# Designing a nanobody against the DjlA N-terminal domain

The target is a co-chaperone DjlA N-terminal domain-containing protein from Myxococcota.

Target sequence: MSGYDTEALTEGQLGALIEIMFLAAFADGEFSAQEQDNFREVVSRLGDSRLTSDVLSGLMLRAAVQLEREGRSARLAAARTELQDLDARRIALALAADVAGADGIESREREQLKETARALEISDAELARLVGQA

Starting nanobody (both chains numbered sequentially): EVQLVESGGGLVQPGGSLRLSCAASGRTFSSLSIGWFRQAPGQEREFVALIYANGGRTDYSDSAKGRFTISRDNAKNTVYLQMNSLKPEDTGVYFCAANYWDPDFKIYWGQGTQVTVSS

Computed backbone of the complex, before any changes:
Amino acid sequence: MSGYDTEALTEGQLGALIEIMFLAAFADGEFSAQEQDNFREVVSRLGDSRLTSDVLSGLMLRAAVQLEREGRSARLAAARTELQDLDARRIALALAADVAGADGIESREREQLKETARALEISDAELARLVGQA
Amino acid sequence: EVQLVESGGGLVQPGGSLRLSCAASGRTFSSLSIGWFRQAPGQEREFVALIYANGGRTDYSDSAKGRFTISRDNAKNTVYLQMNSLKPEDTGVYFCAANYWDPDFKIYWGQGTQVTVSS
């Protein structure tokens, strides 16, 4: 269970967190009902009052279109630019792992998490600890 | 389901202005976050501006900041994009879009309206 404190983050940083979570959950044209429920649960545990359902819908609409235009690598780089603080990047990666279904992460989801960690400049060793705990 | 219809596009000279409209019908408009996106020839759609349902919060792309204003009129079920100081690189088809999570995440697109900026 994750109870990360996001209230110190700017709206831009919070948006970058949500985008990273979206990229972790969204597989080629599909965001299943189970993935959507997990995503909502993770966001609920953050308890950040800025993350209302309409804000999430807007952020995810933008993220989906930008992913189609620019691809995962470019969107991860943009999110890294928003997340200058290492602790914020660690929170983002942990949330991505939570959304990806940490206990049953399939090889495609694991590969996407490795890409995310590299983009956020977080070591393979730290990612391995997050995935093993999840 | 939601239906979105764009209007207000046209031909304009650099430095000119246009106001686009996105009329929404179907589900409750006041609960929708609606965005404007554009597609230049040979490119994928790109984000321009987004207006959230509650609180009047807006987001803009870097290229739109300071020149474009997104607004909504809930009585008319319409979102507007006021585009000022238009440049040739703003040329493209402008789409509005909304999404739902019920039962699955799905994006609903309008048909688009052409904006052409040339001298």
């Amino acid at each position: 269970m994750s109870g990360y404190d996001t209230e110190a983050l700017t709206e831009g940083q919070l948006g970058a967190l949500i985008e990273i979570m979206f990229l972790a959950a969204f597989a080629d044209g599909e965001f299943s009902a189970q993935e959507q429920d997990n995503f909502r649960e993770v966001v609920s545990r953050l308890g950040d009052s800025r993350l209302t359902s309409d804000v999430l819908s807007g952020l995810m609409l933008r993220a989906a279109v930008q992913l189609e235009r620019e691809g995962r690598s470019a969107r991860l780089a943009a999110a890294r630019t928003e997340l200058q603080d290492l602790d914020a990047r660690r929170i983002a990666l942990a949330l991505a792992a939570d959304v990806a279904g940490a206990d049953g992460i399939e090889s495609r989801e694991r590969e996407q998490l490795k890409e995310t960690a590299r983009a956020l400049e977080i070591s393979d060793a730290e990612l391995a600890r997050l995935v093993g705990q999840a | 389901e939601v239906q979105l219809v764009e209007s207000g596009g046209g031909l304009v000279q650099p430095g000119g202005s246009l106001r686009l409209s996105c009329a929404a019908s179907g589900r409750t408009f006041s609960s929708l976050s609606i965005g404007w996106f554009r597609q230049a020839p040979g490119q994928e759609r790109e984000f321009v501006a987004l207006i959230y349902a509650n609180g009047g919060r807006t987001d803009y792309s870097d290229s739109a900041k300071g020149r474009f204003t997104i607004s909504r009129d809930n009585a008319k079920n319409t979102v507007y994009l006021q585009m000022n100081s238009l440049k040739p690189e703003d040329t493209g088809v402008y789409f509005c879009a909304a999404n739902y999570w019920d039962p699955d995440f799905k994006i609903y697109w309008g048909q688009g309206t052409q904006v052409t900026v040339s001298s």

All structures and substitution effects here come from a prediction model, not from measurements.

## 1. A53K/D59W

The starting nanobody is our first template. In its CDR2, Ala53 rests on the target's Asp54 and hydrogen-bonds to it through the backbone, while Asp59 grazes the target's Arg62. The calculation strongly disfavors this mutant and finds no reliable pose. Either larger side chain might crowd the interface.

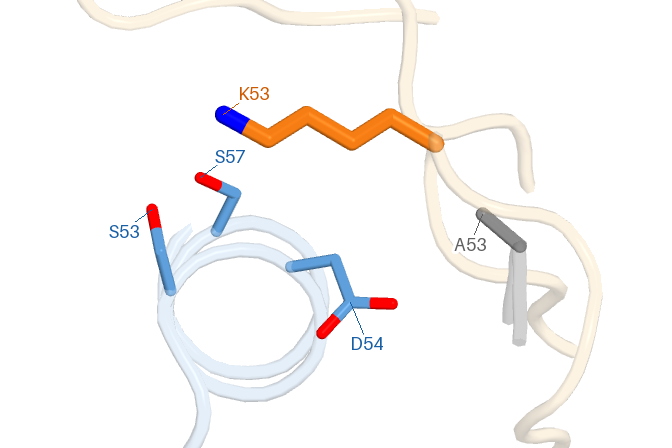
A53K near target Ser53, Asp54 and Ser57, with the old side chain gray, the new one orange and target residues blue. Throughout, dashed lines are the polar contacts of just the one model drawn; the text counts only contacts that most of the models share.

## 2. R57L/F105L

Arg57 in CDR2 brushes the target's Glu11 and Val55. Phe105 in CDR3 lies against target Phe31, Met60 and Ala64, with a backbone hydrogen bond to Gln36. The mutant comes out behind in the prediction. Leu57 finds no steady partner, and Leu105 touches Phe31 and Gln36 but loses Met60 and Ala64, suggesting a less complete hydrophobic fit.

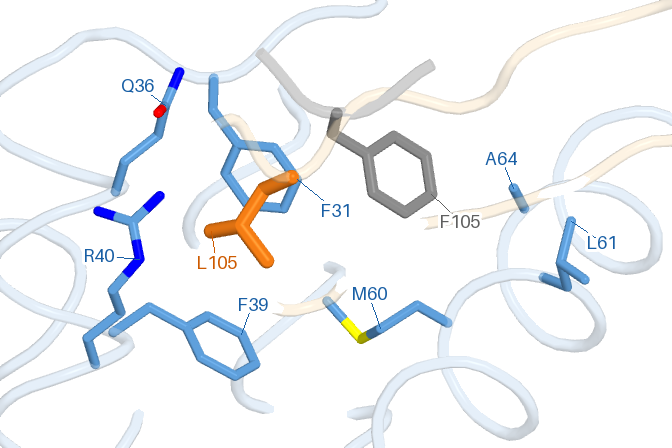
F105L among target Phe31, Gln36, Met60 and Ala64.

## 3. G35M/F105L

The same leucine is paired with a change in CDR1, where Gly35 barely reaches the target's Leu61. By the model, this mutant is far less likely to bind. No dependable pose emerges, perhaps because methionine needs room that glycine leaves free, though Leu105 may also contribute.

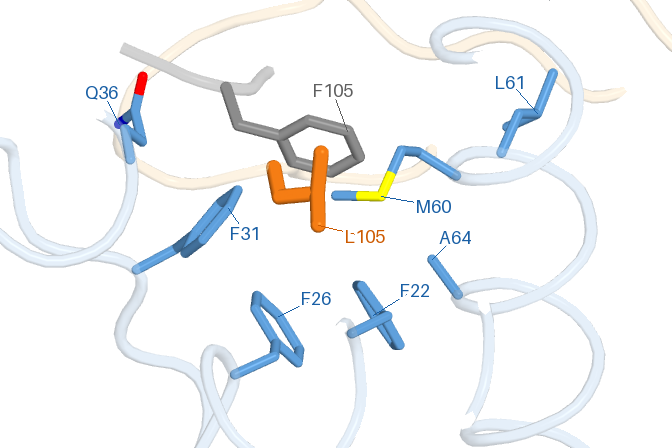
F105L with target Phe31, Gln36, Met60 and Ala64.

## 4. G35W/A97L

Gly35 and CDR3's Ala97 both face the target's Leu61, with the alanine in firmer contact. Enlarging them puts the mutant far behind in the prediction, without a credible pose. There may be little spare space around Leu61.

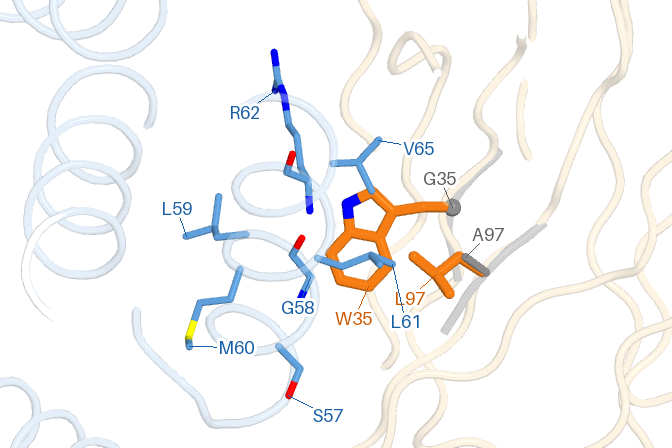
G35W/A97L overlaid on the template's pose, near target Gly58, Leu61 and Val65.

## 5. L50R/W101K

Leu50 in CDR2 covers the target's Gly58. Trp101 in CDR3 contacts target Phe39, Arg40 and Met60, and its backbone hydrogen-bonds to Arg40. The pair is heavily disfavored by the calculation, which cannot settle on a pose. Both substitutions put positive charge where nonpolar groups sat, a likely cost beside Arg40.

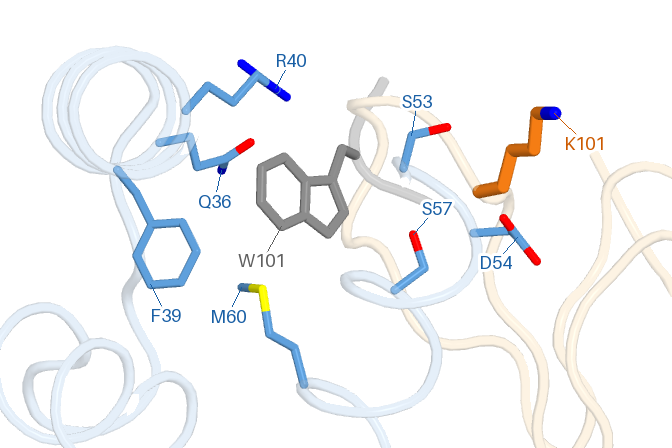
W101K overlaid on the template's pose, near target Phe39, Arg40 and Met60.

## 6. Y52F

Tyr52 in CDR2 leans on the target's Val55 and Gly58. Removing its hydroxyl is favored by the calculation, and this mutant becomes the template. Phe52 keeps both contacts and adds target Leu59. A fully nonpolar ring probably suits this greasy stretch of helix better.

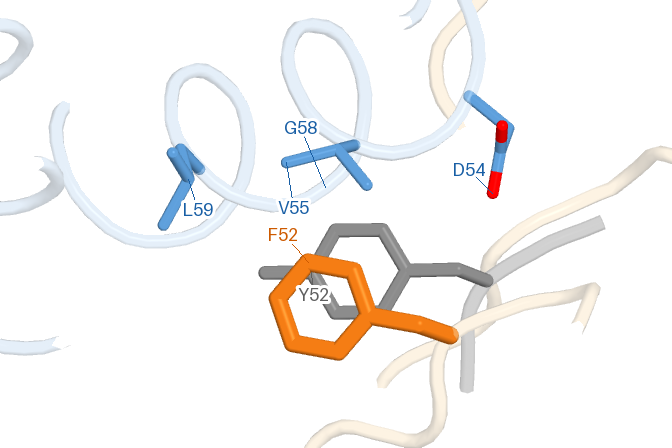
Y52F against target Val55, Gly58 and Leu59.

## 7. D59V/W101Q

In the new template, Asp59 forms a salt bridge with the target's Arg62, and Trp101 touches target Phe31, Gln36, Phe39, Arg40 and Met60. The model rates this mutant less likely to bind. The nanobody shifts pose, with Val59 on target Phe31 and Gln101 on Val65. Losing the charge pair, the large ring or both may unseat it.

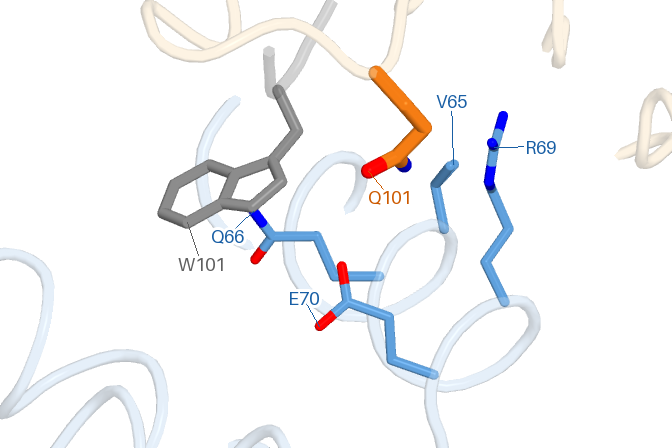
W101Q near target Val65, Gln66 and Arg69, with the template overlaid on the new pose.

## 8. S31N/A53G

Ser31 in CDR1 skims the target's Asp54, which Ala53 contacts more closely. The mutant comes out ahead in the prediction, so both substitutions are carried forward. Asn31 and Gly53 touch Asp54 only lightly, while Trp101 gains target Leu56. Glycine may let the nanobody settle differently, but the local contacts do not explain the gain.

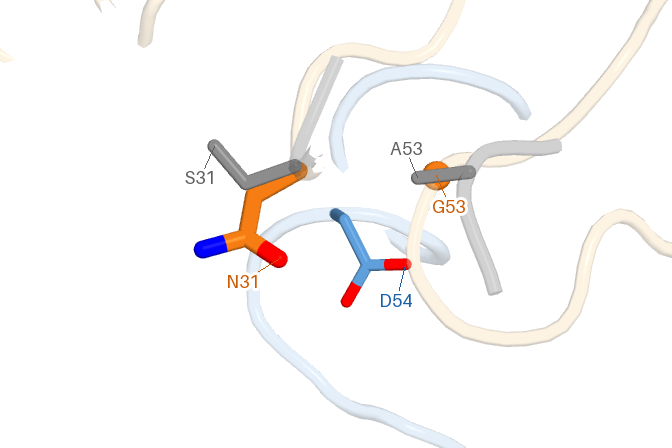
S31N/A53G beside target Asp54.

## 9. R57Y/A97L

Arg57 now makes a salt bridge with the target's Glu11, and Ala97 still sits on target Leu61. The calculation disfavors the mutant by a wide margin. Tyr57 moves to target Arg62, and although Leu97 stays on Leu61, the framework's Phe37 loses it. New hydrogen bonds from Ser33 to target Ser57 and Gly58 apparently cannot offset the lost salt bridge or possible crowding.

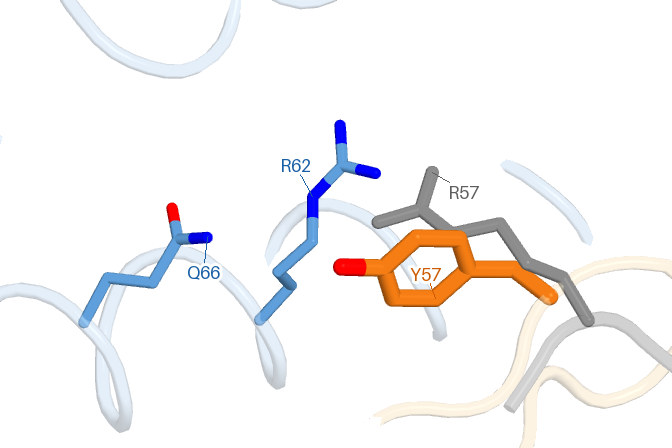
R57Y near target Arg62 and Gln66, with the template overlaid on the new pose.

## 10. N54R/D104F

The nanobody's Asn54, in CDR2, contacts the target's Asp54, and Asp104 in CDR3 just reaches target Gln36. The prediction is essentially level, and the template stays. Arg54 makes a backbone hydrogen bond to Asp54 but no salt bridge, and Phe104 only grazes target Gln36 and Arg40. Neither new side chain seems to add much.

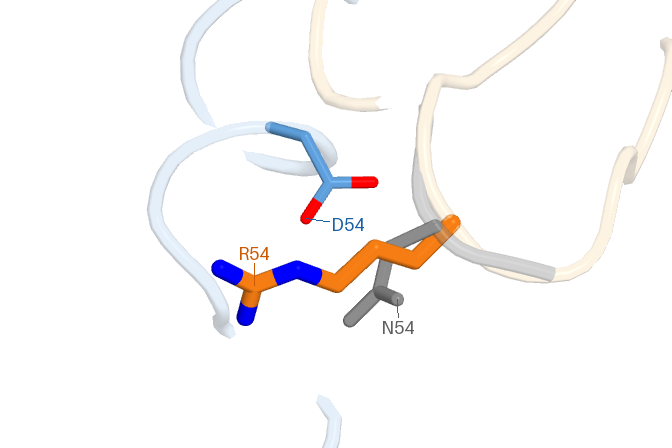
N54R next to target Asp54.

## 11. N99T/D104P

In CDR3, Asn99 lies on the target's Ser57 and Leu61, while Asp104 stays at the edge by target Gln36. This mutant is more likely to bind, by the model, and takes over as template.

Thr99 and Pro104 keep their predecessors' contacts, but the neighbors change: Trp101 gains target Val43 and Ser53, Pro103 gains Arg40, and Ala97 loses Leu61. Proline and branched threonine both restrict the backbone, so either or both may hold the loop in a better-fitting shape.

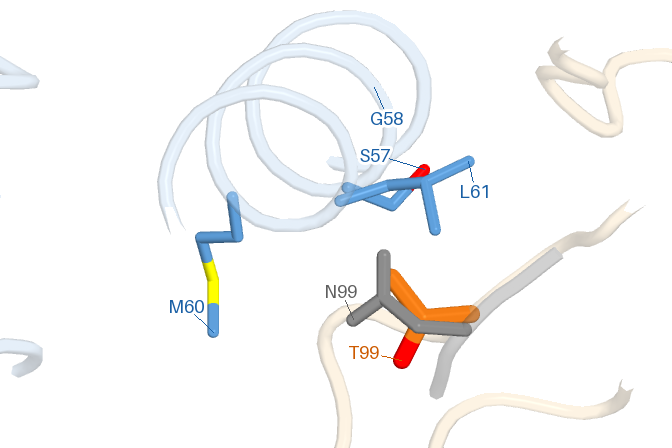
N99T beside target Ser57 and Leu61.

## 12. L50P/Y100K

Leu50 covers the target's Gly58, and Tyr100 in CDR3 brushes target Ser57. The mutant falls far behind in the prediction. In a changed pose, Pro50 has no steady contact and Lys100 barely meets target Gln36. Proline may distort its strand as well as uncover Gly58, though the lysine's share is unknown.

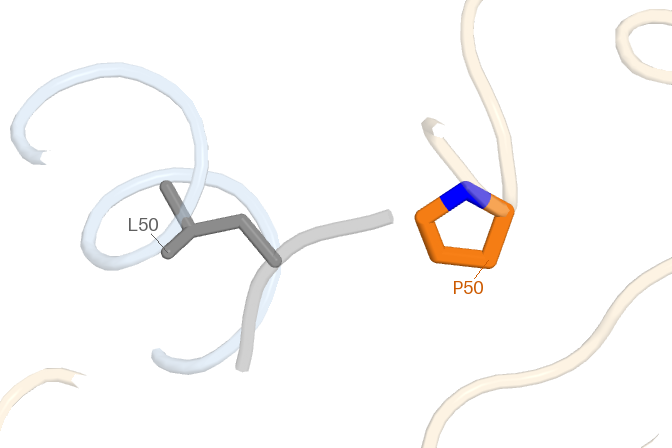
L50P with the template overlaid on the new pose and no target residue close enough to draw.

## 13. F105L

This time the leucine comes alone, replacing a ring that touches the target's Phe31, Gln36, Met60 and Ala64. It is strongly disfavored by the calculation. Leu105 retains Phe31 and the backbone hydrogen bond to Gln36 but loses Met60 and Ala64, and the framework's Phe47 loses target Gln66. Hydrophobicity alone seems insufficient, and the ring's size and shape probably matter.

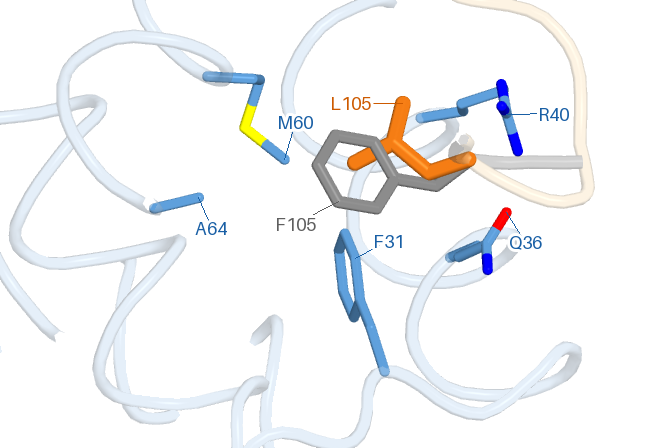
F105L near target Phe31, Gln36, Met60 and Ala64.

## 14. P103A

Pro103 in CDR3 rests against the target's Arg40. With alanine, predicted binding is about the same, so the template keeps proline. Ala103 makes a backbone hydrogen bond to Arg40, and Ala97 regains target Leu61, plausibly balancing the lost packing.

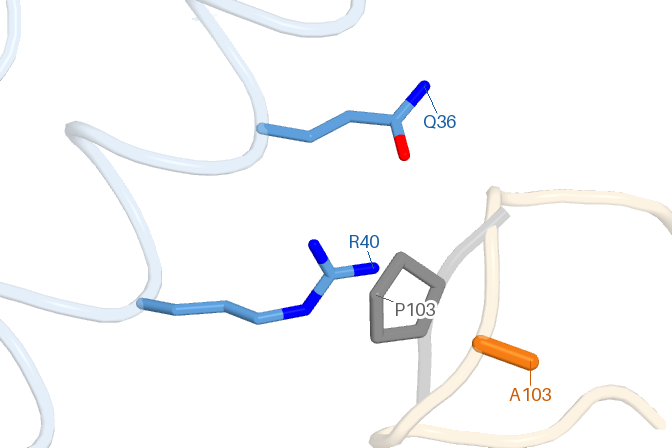
P103A beside target Gln36 and Arg40.

## 15. S33Y/F105N

Ser33 in CDR1 hydrogen-bonds to the backbone of the target's Asp54, and Phe105 occupies the patch around target Phe31 and Met60. The model finds this mutant much less likely to bind and cannot place it reliably. Small, polar asparagine probably suits that patch poorly, and tyrosine may be too long to replace serine's bond.

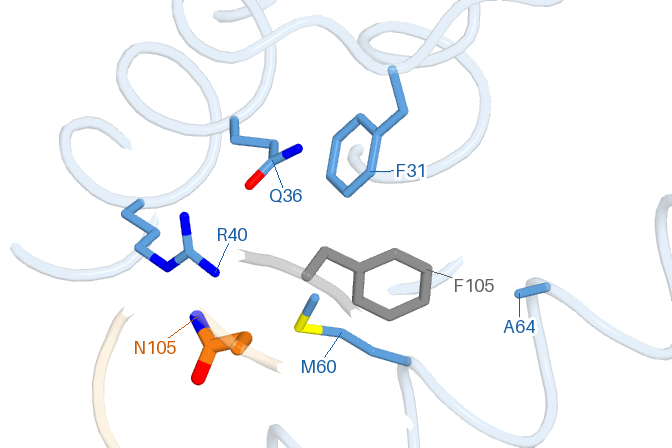
F105N overlaid on the template's pose, near target Phe31, Met60 and Ala64.

## 16. R57T

This substitution removes the CDR2 arginine that pairs with the target's Glu11. The mutant comes out behind in the prediction. Short, neutral Thr57 has no lasting target contact, suggesting that arginine's reach and charge are useful. That also fits the mutants carrying leucine or tyrosine here.

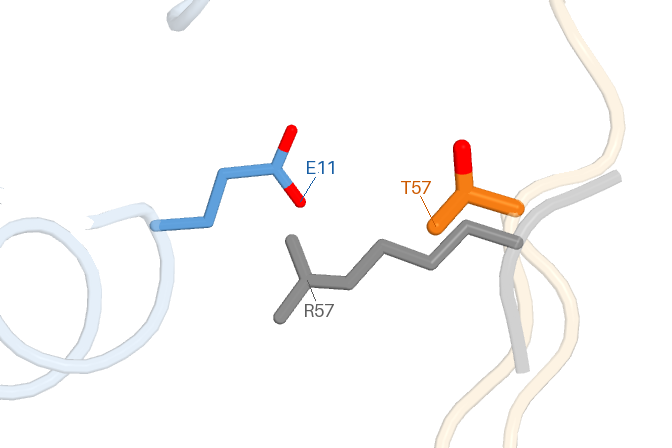
R57T near target Glu11.

## What this target wants

The best design is mutant 11, which carries S31N/Y52F/A53G/N99T/D104P. It comes out far ahead of the start, with a confidently predicted interface.

Final nanobody: EVQLVESGGGLVQPGGSLRLSCAASGRTFSNLSIGWFRQAPGQEREFVALIFGNGGRTDYSDSAKGRFTISRDNAKNTVYLQMNSLKPEDTGVYFCAATYWDPPFKIYWGQGTQVTVSS

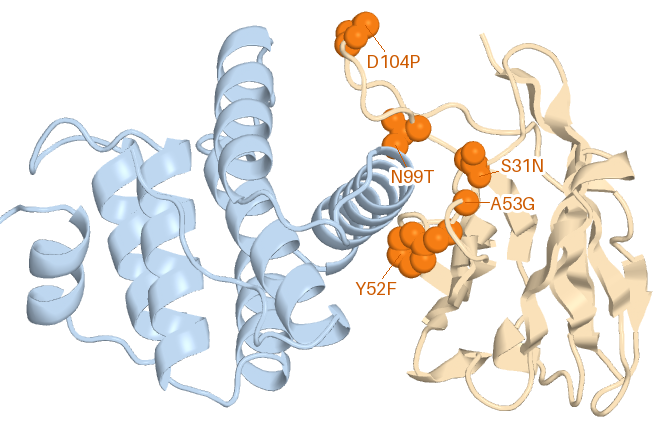
The final complex, with the target pale blue, the nanobody pale orange and side chains that differ from the start as orange spheres.

The predictions favor large aromatics in CDR3: Phe105 against the target's Phe31, Met60 and Ala64, and Trp101 across target Phe39, Arg40, Val43, Leu56 and Met60. The evidence is most direct for Phe105, as Trp101 is only changed in pairs. Thr99 and Pro104 are favored together, while position 103 accepts proline or alanine.

In CDR2, the model prefers phenylalanine to tyrosine at 52, facing target Val55, Gly58 and Leu59, with nonpolar Leu50 also covering Gly58. Arg57 pairs with target Glu11, and Asp59 with target Arg62, although Asp59's value is not isolated. Ser33 and the jointly favored Asn31 and Gly53 lie by target Asp54.

The framework contributes contacts that no mutant tests directly: Phe37, Phe47 and Trp109 line the target helix from Leu61 to Gln66, and Glu46 pairs with target Arg69.

The predictions argue against shrinking Phe105 or removing Arg57's charge. On weaker evidence from paired substitutions, they also discourage bulk at nanobody positions 33, 35, 53 and 97, charge or proline at 50, and polar replacements for Trp101.